Q: What surface does this 63-residue minibinder cover on its target, a CZB domain-containing protein from Sulfurihydrogenibium?

Target: MARAFERQADTVSRLSIYISDIAFLSARKLDHIIFKNNTYSSISQEKLVFKFTDHHNCKFGKWYYSEESEEFKNFPTFKQIEQYHADFHQTLYPLIQLVERGEDIVKYKQFIFDHLQKAENDSIELFNLMDKLIEERKKTYFKEV

Starting binder: MKKRITREDAEYLVKNYYGKPSEALKYLKEHGFSPAALAMAMLFLGSDEDPEEVVEKIASFAQ

Structure prediction before any mutation:
């Protein structure tokens, strides 16, 4: 009787944590989609419409480098995320600098195009790895029923 | 949620707005297109690119 209740309580607790992980990482994907769209808007308006943050200072980065992500740090996928996340922010930074300085962005159109394509590819890889990370955590949570 | 640009949209933009980036931006804003579409129109609908190459570059941002 008591062991059956403990297993049911453990299962509910693990499901709750899993749902929270999904919600958190889904919100972090949206943050990067918004970041990317703000970069596009800054280019078309030739004026900064947001404040650039580096990969340490966005909400995902603060979590990634904090103790709050400790439960994820032993998953193989967690270590792979850093390069794509860092590169996404670093690739967009020169574009923000061009806009901030008032450069003629049409003069730099090929440079801007190439950097935007690289950032798009970085975000695809980042989001795929976030999904894979959730799946790896799911396997941990639901092996013991 | 803003409309994402399709290849057909890129073809329409080039057919109707090649050399007219300001008019393309107005059209895209009025029809609720994404920031990516506006940025690509700003960068490439000037008259210095081959129209077929402009379609391909705009269409590459169809997400």
């Amino acid at each position: 009787m008591a062991r059956a209740f403990e297993r049911q309580a453990d299962t509910v607790s693990r499901l709750s944590i899993y749902i929270s992980d999904i919600a958190f990482l889904s919100a972090r994907k949206l943050d990067h989609i918004i970041f990317k769209n703000n970069t596009y808007s800054s280019i078309s308006q030739e004026k900064l419409v947001f404040k650039f943050t580096d990969h340490h200072n966005c909400k995902f980065g603060k979590w990634y480098y904090s103790e709050e992500s400790e439960e994820f740090k032993n998953f193989p996928t967690f270590k792979q995320i850093e390069q794509y996340h860092a590169d996404f922010h670093q690739t967009l930074y020169p574009l923000i600098q061009l806009v901030e300085r008032g450069e003629d962005i049409v003069k730099y159109k090929q440079f801007i195009f190439d950097h935007l394509q690289k950032a798009e590819n970085d975000s695809i890889e980042l989001f795929n790895l976030m999904d894979k990370l959730i799946e790896e955590r799911k396997k941990t949570y639901f092996k013991e029923v | 949620m803003k409309k994402r640009i399709t290849r057909e949209d890129a073809e329409y933009l080039v057919k109707n707005y090649y050399g007219k980036p300001s008019e393309a931006l107005k059209y895209l804003k009025e029809h609720g297109f994404s920031p990516a579409a506006l940025a690509m129109a700003m960068l490439f609908l000037g008259s210095d690119e081959d129209p077929e190459e402009v379609v391909e570059k705009i269409a590459s941002f169809a997400q």

A: It covers a largely helical patch, where target Tyr40, Ile43, Ile105, Ile112, Phe113 and Leu116 offer nonpolar surface alongside charged Glu46, Lys109 and Glu120. Every structure and outcome here is computed by prediction, with nothing measured experimentally. Each variant edits the incumbent, the best binder so far.

Q: What does Pro35→Val/Met40→Tyr do? The proline rests against target Asn37 and Tyr40, the methionine against target Phe113.

A: It makes a far poorer predicted binder, and the starting design stays. No reliable placement emerges, so contacts cannot explain why. Tyrosine may be too bulky for the space that flexible methionine fills.

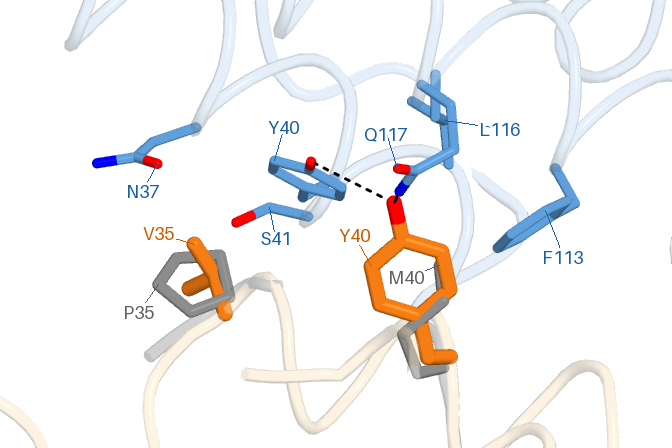
Pro35→Val/Met40→Tyr near target Asn37, Tyr40 and Phe113, with old side chains gray, new ones orange and target residues blue. Dashes in these pictures mark polar contacts in a single prediction; a bond that most other predictions lack is treated as absent in the text.

Q: And Leu38→Phe/Phe44→Gly? The leucine grazes target Ser44, while the phenylalanine lies against target Lys109 and Phe113.

A: This is a much poorer predicted binder, with no trustworthy bound arrangement. Glycine removes an aromatic contact and may loosen the helix, though the edits' effects cannot be separated.

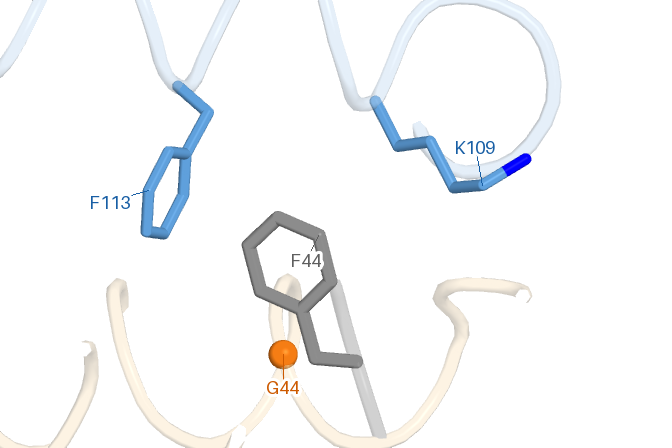
Phe44→Gly beside target Lys109 and Phe113.

Q: What about Leu38→Gln/Met42→Lys? The leucine skims target Ser44, and the methionine meets target Ser44, Glu46 and Ile105.

A: A better predicted binder results, and it becomes the incumbent. Binder Gln38 remains peripheral, while Lys42 keeps methionine's neighbors and adds a salt bridge to target Glu46. Polar side chains may suit this partly polar edge better than the two greasy ones did.

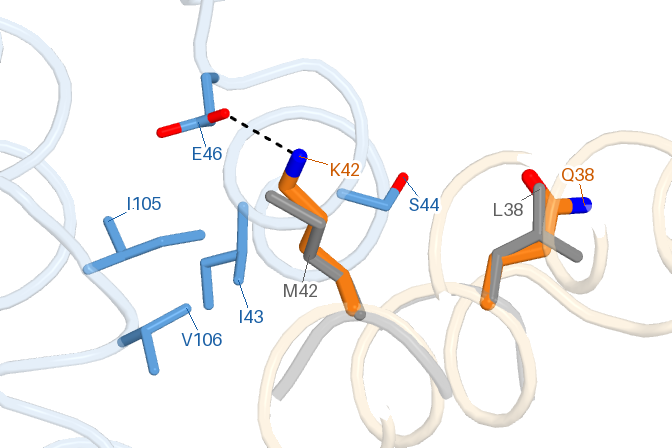
Leu38→Gln/Met42→Lys near target Ser44, Glu46 and Ile105.

Q: How does Phe44→Tyr/Phe61→Ser fare? The first ring contacts target Lys109 and Phe113; the second spans target Tyr40, Phe113, Leu116, Gln117 and Glu120.

A: It is a far poorer predicted binder. Binder Tyr44 keeps both partners, but Ser61 reaches only target Phe113. Losing the broad aromatic contact is a likely cause, although tyrosine's added hydroxyl could also contribute.

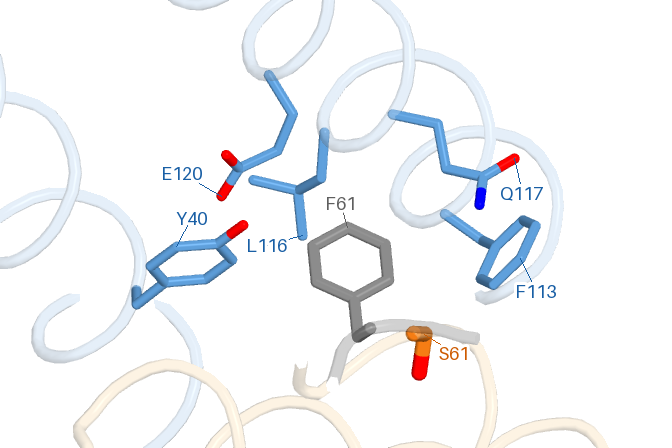
Phe61→Ser among target Tyr40, Phe113 and Leu116.

Q: What happens with Leu25→Met/Asp48→Pro? In the incumbent, these only brush target Ser44 and Lys109, respectively.

A: The variant is a poorer predicted binder. Methionine settles against target Ser44 and binder Ser47 hydrogen-bonds to target Lys109, but binder Ala39 loses target Ile43. Proline, still hardly in contact, may constrain its loop unfavorably.

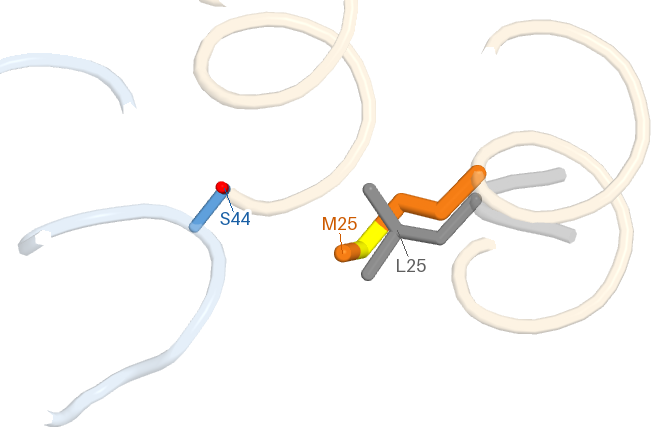
Leu25→Met beside target Ser44.

Q: And Lys42→Arg/Ser47→Thr? The lysine pairs with target Glu46, and the loop serine leans on target Lys109.

A: As a predicted binder it is about equal, so the incumbent stays. Arginine keeps target Ser44 and Ile105 but loses Glu46, and threonine only grazes target Lys109. That suggests the salt bridge is dispensable.

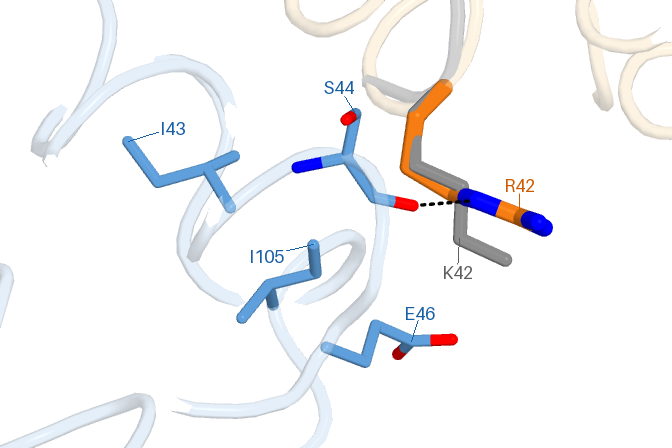
Lys42→Arg near target Ser44, Glu46 and Ile105.

Q: What of Ala36→Gly/Ala62→Lys? The first alanine touches target Tyr40; the second, in the tail, has no consistent partner.

A: This is a better predicted binder, and both edits carry forward. Glycine scarcely reaches target Tyr40, which binder Pro35 and Gln63 now contact. The new lysine's backbone hydrogen-bonds to target Gln117, and binder Gln63 to target Asn37. Removing a methyl group may let the binder settle differently, but neither edit is isolated.

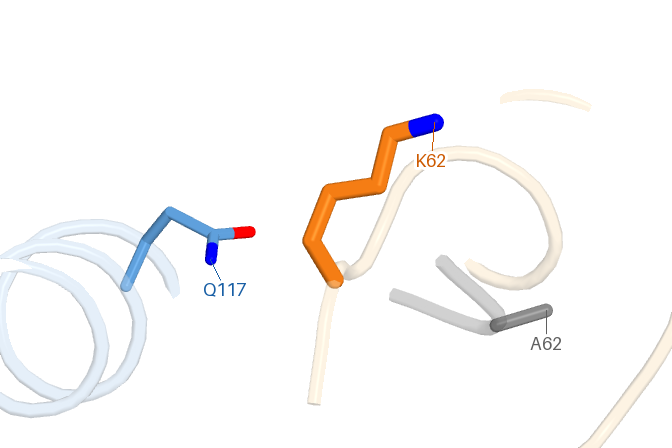
Ala62→Lys beside target Gln117, with the old binder laid onto the new pose.

Q: How about Ser47→Trp/Gln63→Asn? The serine meets target Lys109; the glutamine bonds to target Asn37 and touches Tyr40 and Glu120.

A: Together they give a much poorer predicted binder. Tryptophan finds no steady partner, and asparagine retains only target Tyr40. A bulky ring may suit this loop badly, or the shorter terminal side chain may share the blame.

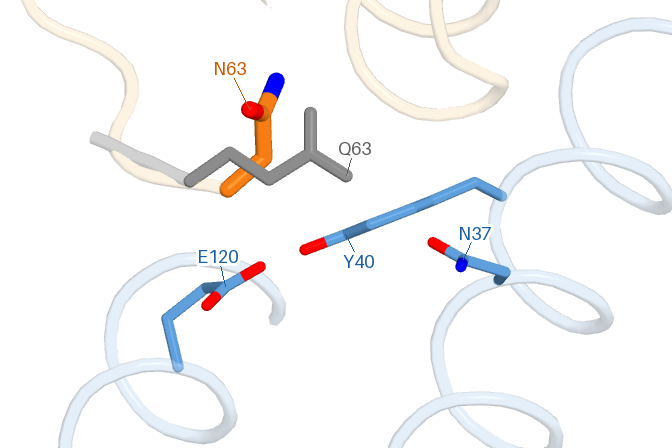
Gln63→Asn near target Asn37, Tyr40 and Glu120.

Q: What follows from Pro35→Phe/Ala39→Arg? The proline contacts target Asn37 and Tyr40, and the alanine sits against target Tyr40 and Ile43.

A: The result is a far poorer predicted binder that cannot be placed with confidence. Plausibly, a long charged arginine cannot fit where alanine meets nonpolar surface, and phenylalanine may add crowding.

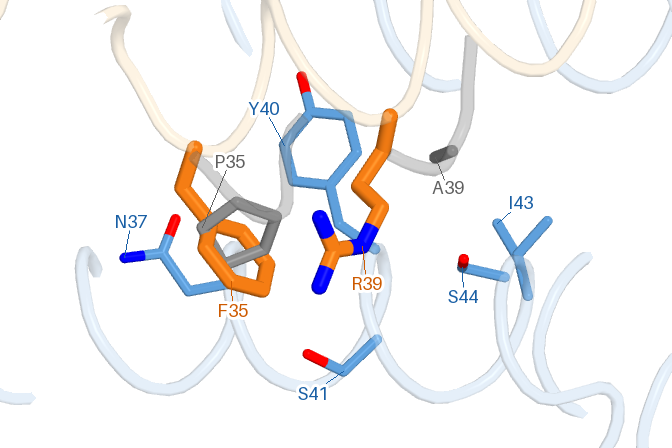
Pro35→Phe/Ala39→Arg near target Asn37, Tyr40 and Ile43.

Q: And Glu49→Arg/Phe61→Lys? The glutamate lies along target Lys109, and the ring covers target Tyr40, Phe113, Leu116 and Gln117.

A: It is a much poorer predicted binder, without a dependable pose. Either edit could be responsible: lysine brings charge to a largely hydrophobic site, and arginine may repel target Lys109.

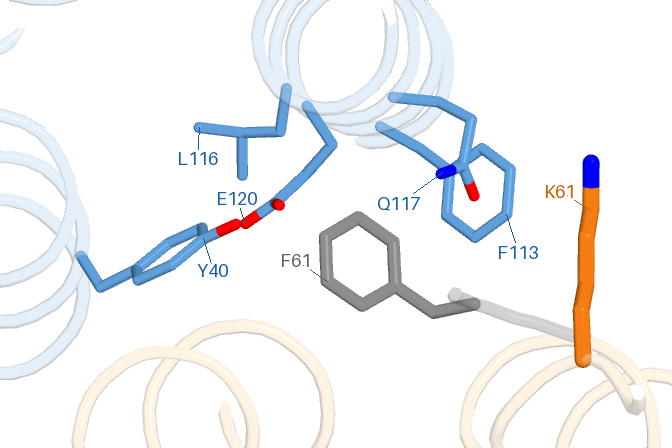
Phe61→Lys near target Tyr40, Phe113 and Leu116, with the variant laid onto the earlier design's pose.

Q: What does Glu49→Tyr/Lys62→Thr do? The glutamate touches target Lys109, and the lysine's backbone bonds to target Gln117.

A: It yields a comparable predicted binder and is not kept. Tyrosine holds target Lys109 and hydrogen-bonds to Gln110, while binder Asp48 gains a salt bridge to that lysine. The tail loses its bonds to target Gln117 and Asn37, so gains and losses may cancel.

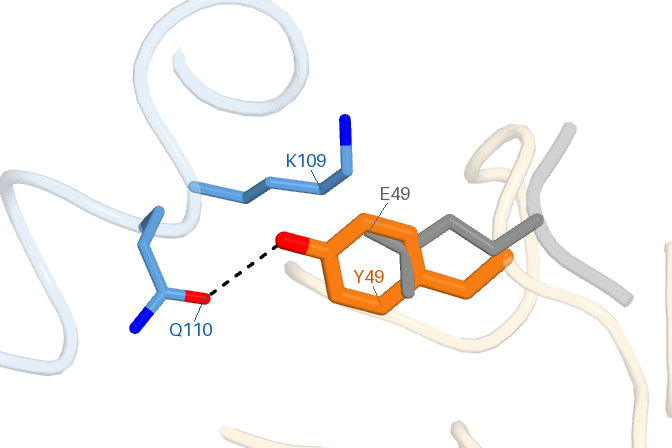
Glu49→Tyr beside target Lys109 and Gln110.

Q: How does Pro35→Lys/Glu53→Asp compare? The proline adjoins target Asn37 and Tyr40; the glutamate, in the fourth helix, makes no lasting target contact.

A: It is neither a better nor a poorer predicted binder. Lysine keeps proline's partners and hydrogen-bonds to target Ser41, while aspartate stays out of contact. Lysine's hydrocarbon stem may stand in for the proline ring.

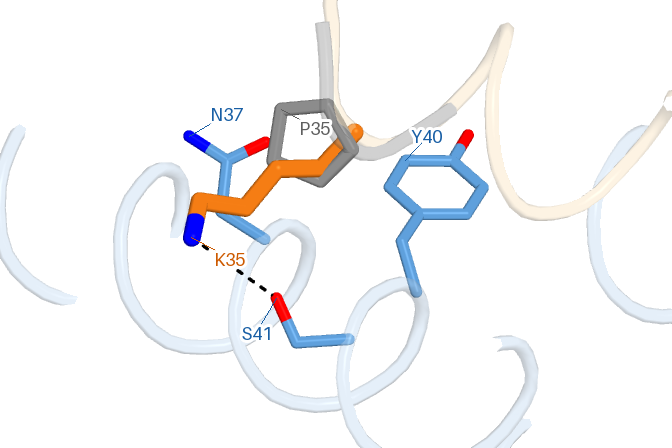
Pro35→Lys near target Asn37, Tyr40 and Ser41.

Q: And Pro35→Lys/Lys62→Val, replacing that same proline and the lysine whose backbone bonds to target Gln117?

A: This predicted binder is roughly level with the incumbent, which stays. The new lysine again bonds to target Ser41, and valine preserves the backbone bond, which apparently needs no lysine side chain.

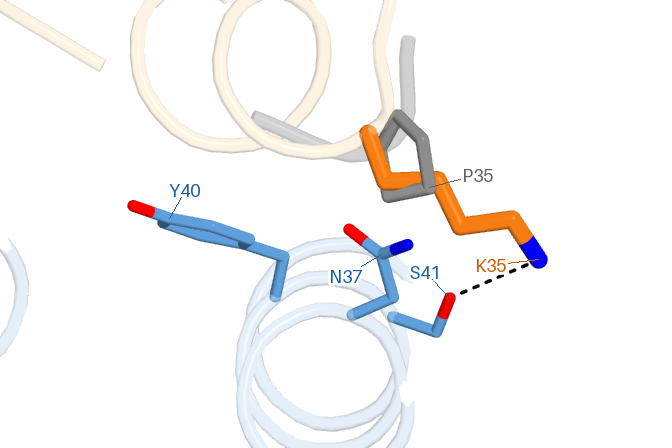
Pro35→Lys beside target Asn37, Tyr40 and Ser41.

Q: What about Ser47→Arg/Phe61→Tyr? The serine rests on target Lys109, the ring on target Tyr40, Phe113, Leu116 and Gln117.

A: A far poorer predicted binder emerges. Tyrosine keeps those partners and hydrogen-bonds to target Tyr40, but arginine has no stable contact, and binder Gln63 loses target Asn37 and Tyr40. The hydroxyl may displace the tail, or the loop may resist a large residue; the contacts do not settle which.

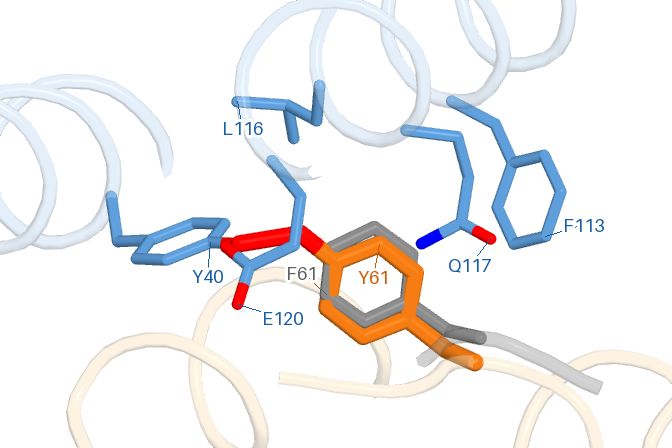
Phe61→Tyr among target Tyr40, Phe113, Leu116 and Gln117.

Q: What comes of Lys42→Ala/Ser60→Val? The lysine reaches target Ser44, Glu46 and Ile105, while the serine skims target Phe113 and Gln117.

A: It is a similar predicted binder, leaving the incumbent in place. Alanine retains only target Ser44, and valine remains marginal. Again, the salt bridge to target Glu46 looks optional.

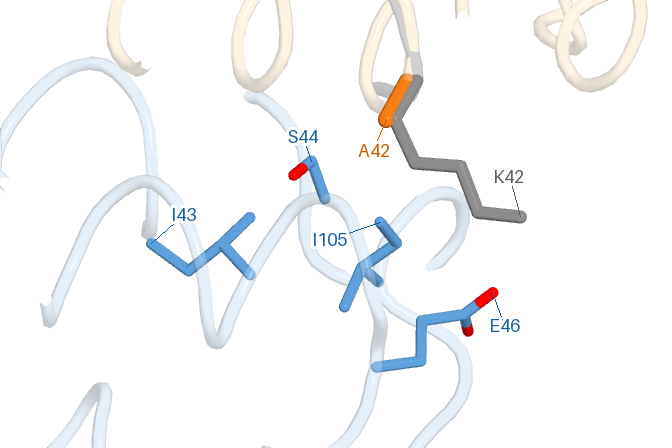
Lys42→Ala near target Ser44, Glu46 and Ile105.

Q: And Glu49→Asp/Gln63→Glu? The glutamate lies against target Lys109; the glutamine engages target Asn37, Tyr40 and Glu120.

A: The pair makes a better predicted binder, the new incumbent. Aspartate forms a salt bridge with target Lys109, and binder Phe61 regains target Glu120. Binder Glu63 gives up the glutamine's contacts and sits near that same acid, normally an unfavorable pairing. The shorter aspartate may position its charge well enough to compensate, though its contribution is not isolated.

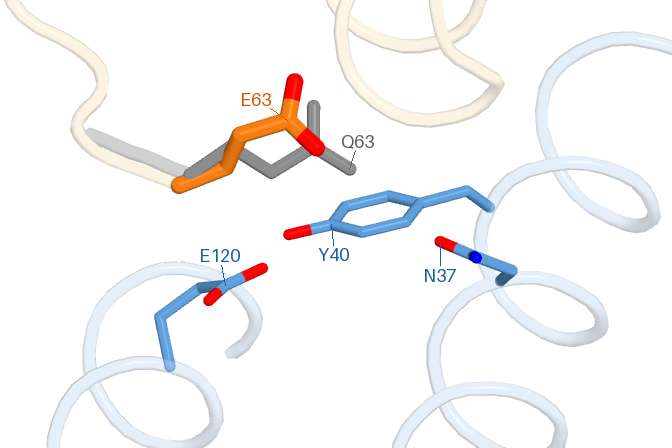
Gln63→Glu near target Asn37, Tyr40 and Glu120.

Q: How does Ala39→Gln/Leu43→Val fare? The alanine touches target Tyr40, and the leucine nestles among target Ile43, Ile105, Lys109 and Ile112.

A: It is a much poorer predicted binder. Glutamine reaches target Tyr40, Ile43 and Leu116, but valine loses target Ile43 and Ile112. Valine probably underfills the hydrophobic site, while glutamine may wedge the helix away.

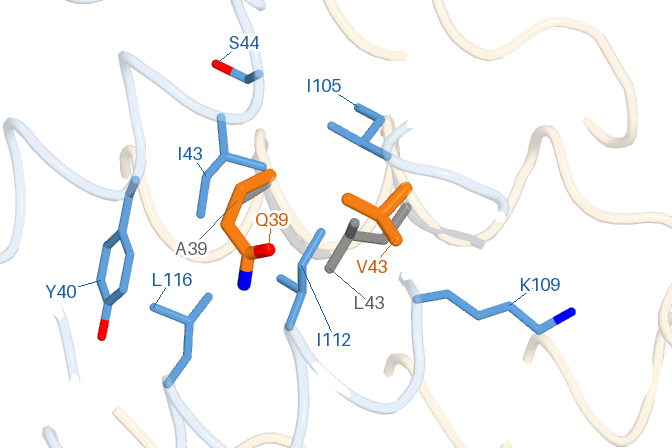
Ala39→Gln/Leu43→Val near target Tyr40, Ile43, Ile105 and Ile112.

Q: Which design comes out best overall?

A: The one carrying Ala36→Gly/Leu38→Gln/Met42→Lys/Glu49→Asp/Ala62→Lys/Gln63→Glu. It is a far better predicted binder than the start, with a confidently modelled interface.

Final binder: MKKRITREDAEYLVKNYYGKPSEALKYLKEHGFSPGAQAMAKLFLGSDDDPEEVVEKIASFKE

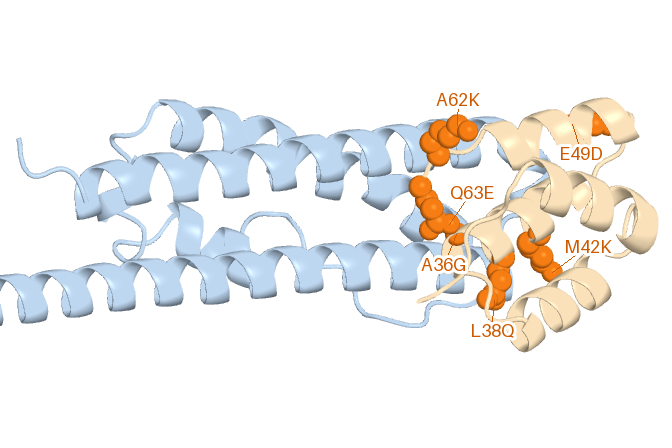
The final complex, target pale blue and binder pale orange, with side chains that differ from the start as orange spheres.

Q: What does this target want from a binder?

A: The predictions favor a nonpolar core on the binder's third helix: small Ala39 against target Tyr40, Leu43 among the target's isoleucines, and Met40 and Phe44 against target Phe113. Binder Phe61 completes it with a plain aromatic ring between target Tyr40, Phe113 and Leu116.

Around that core, they favor glycine at binder position 36, polar residues at 38 and 42, and aspartate at 49 facing target Lys109. Binder positions 42 and 62 tolerate several side chains, and 35 accepts lysine as well as proline.

They disfavor shrinking binder Leu43 or Phe44, enlarging Ala39 or Met40, making Phe61 polar, and putting bulky residues at 47 or proline at 48. Because the edits come in pairs, each single-position preference remains an inference.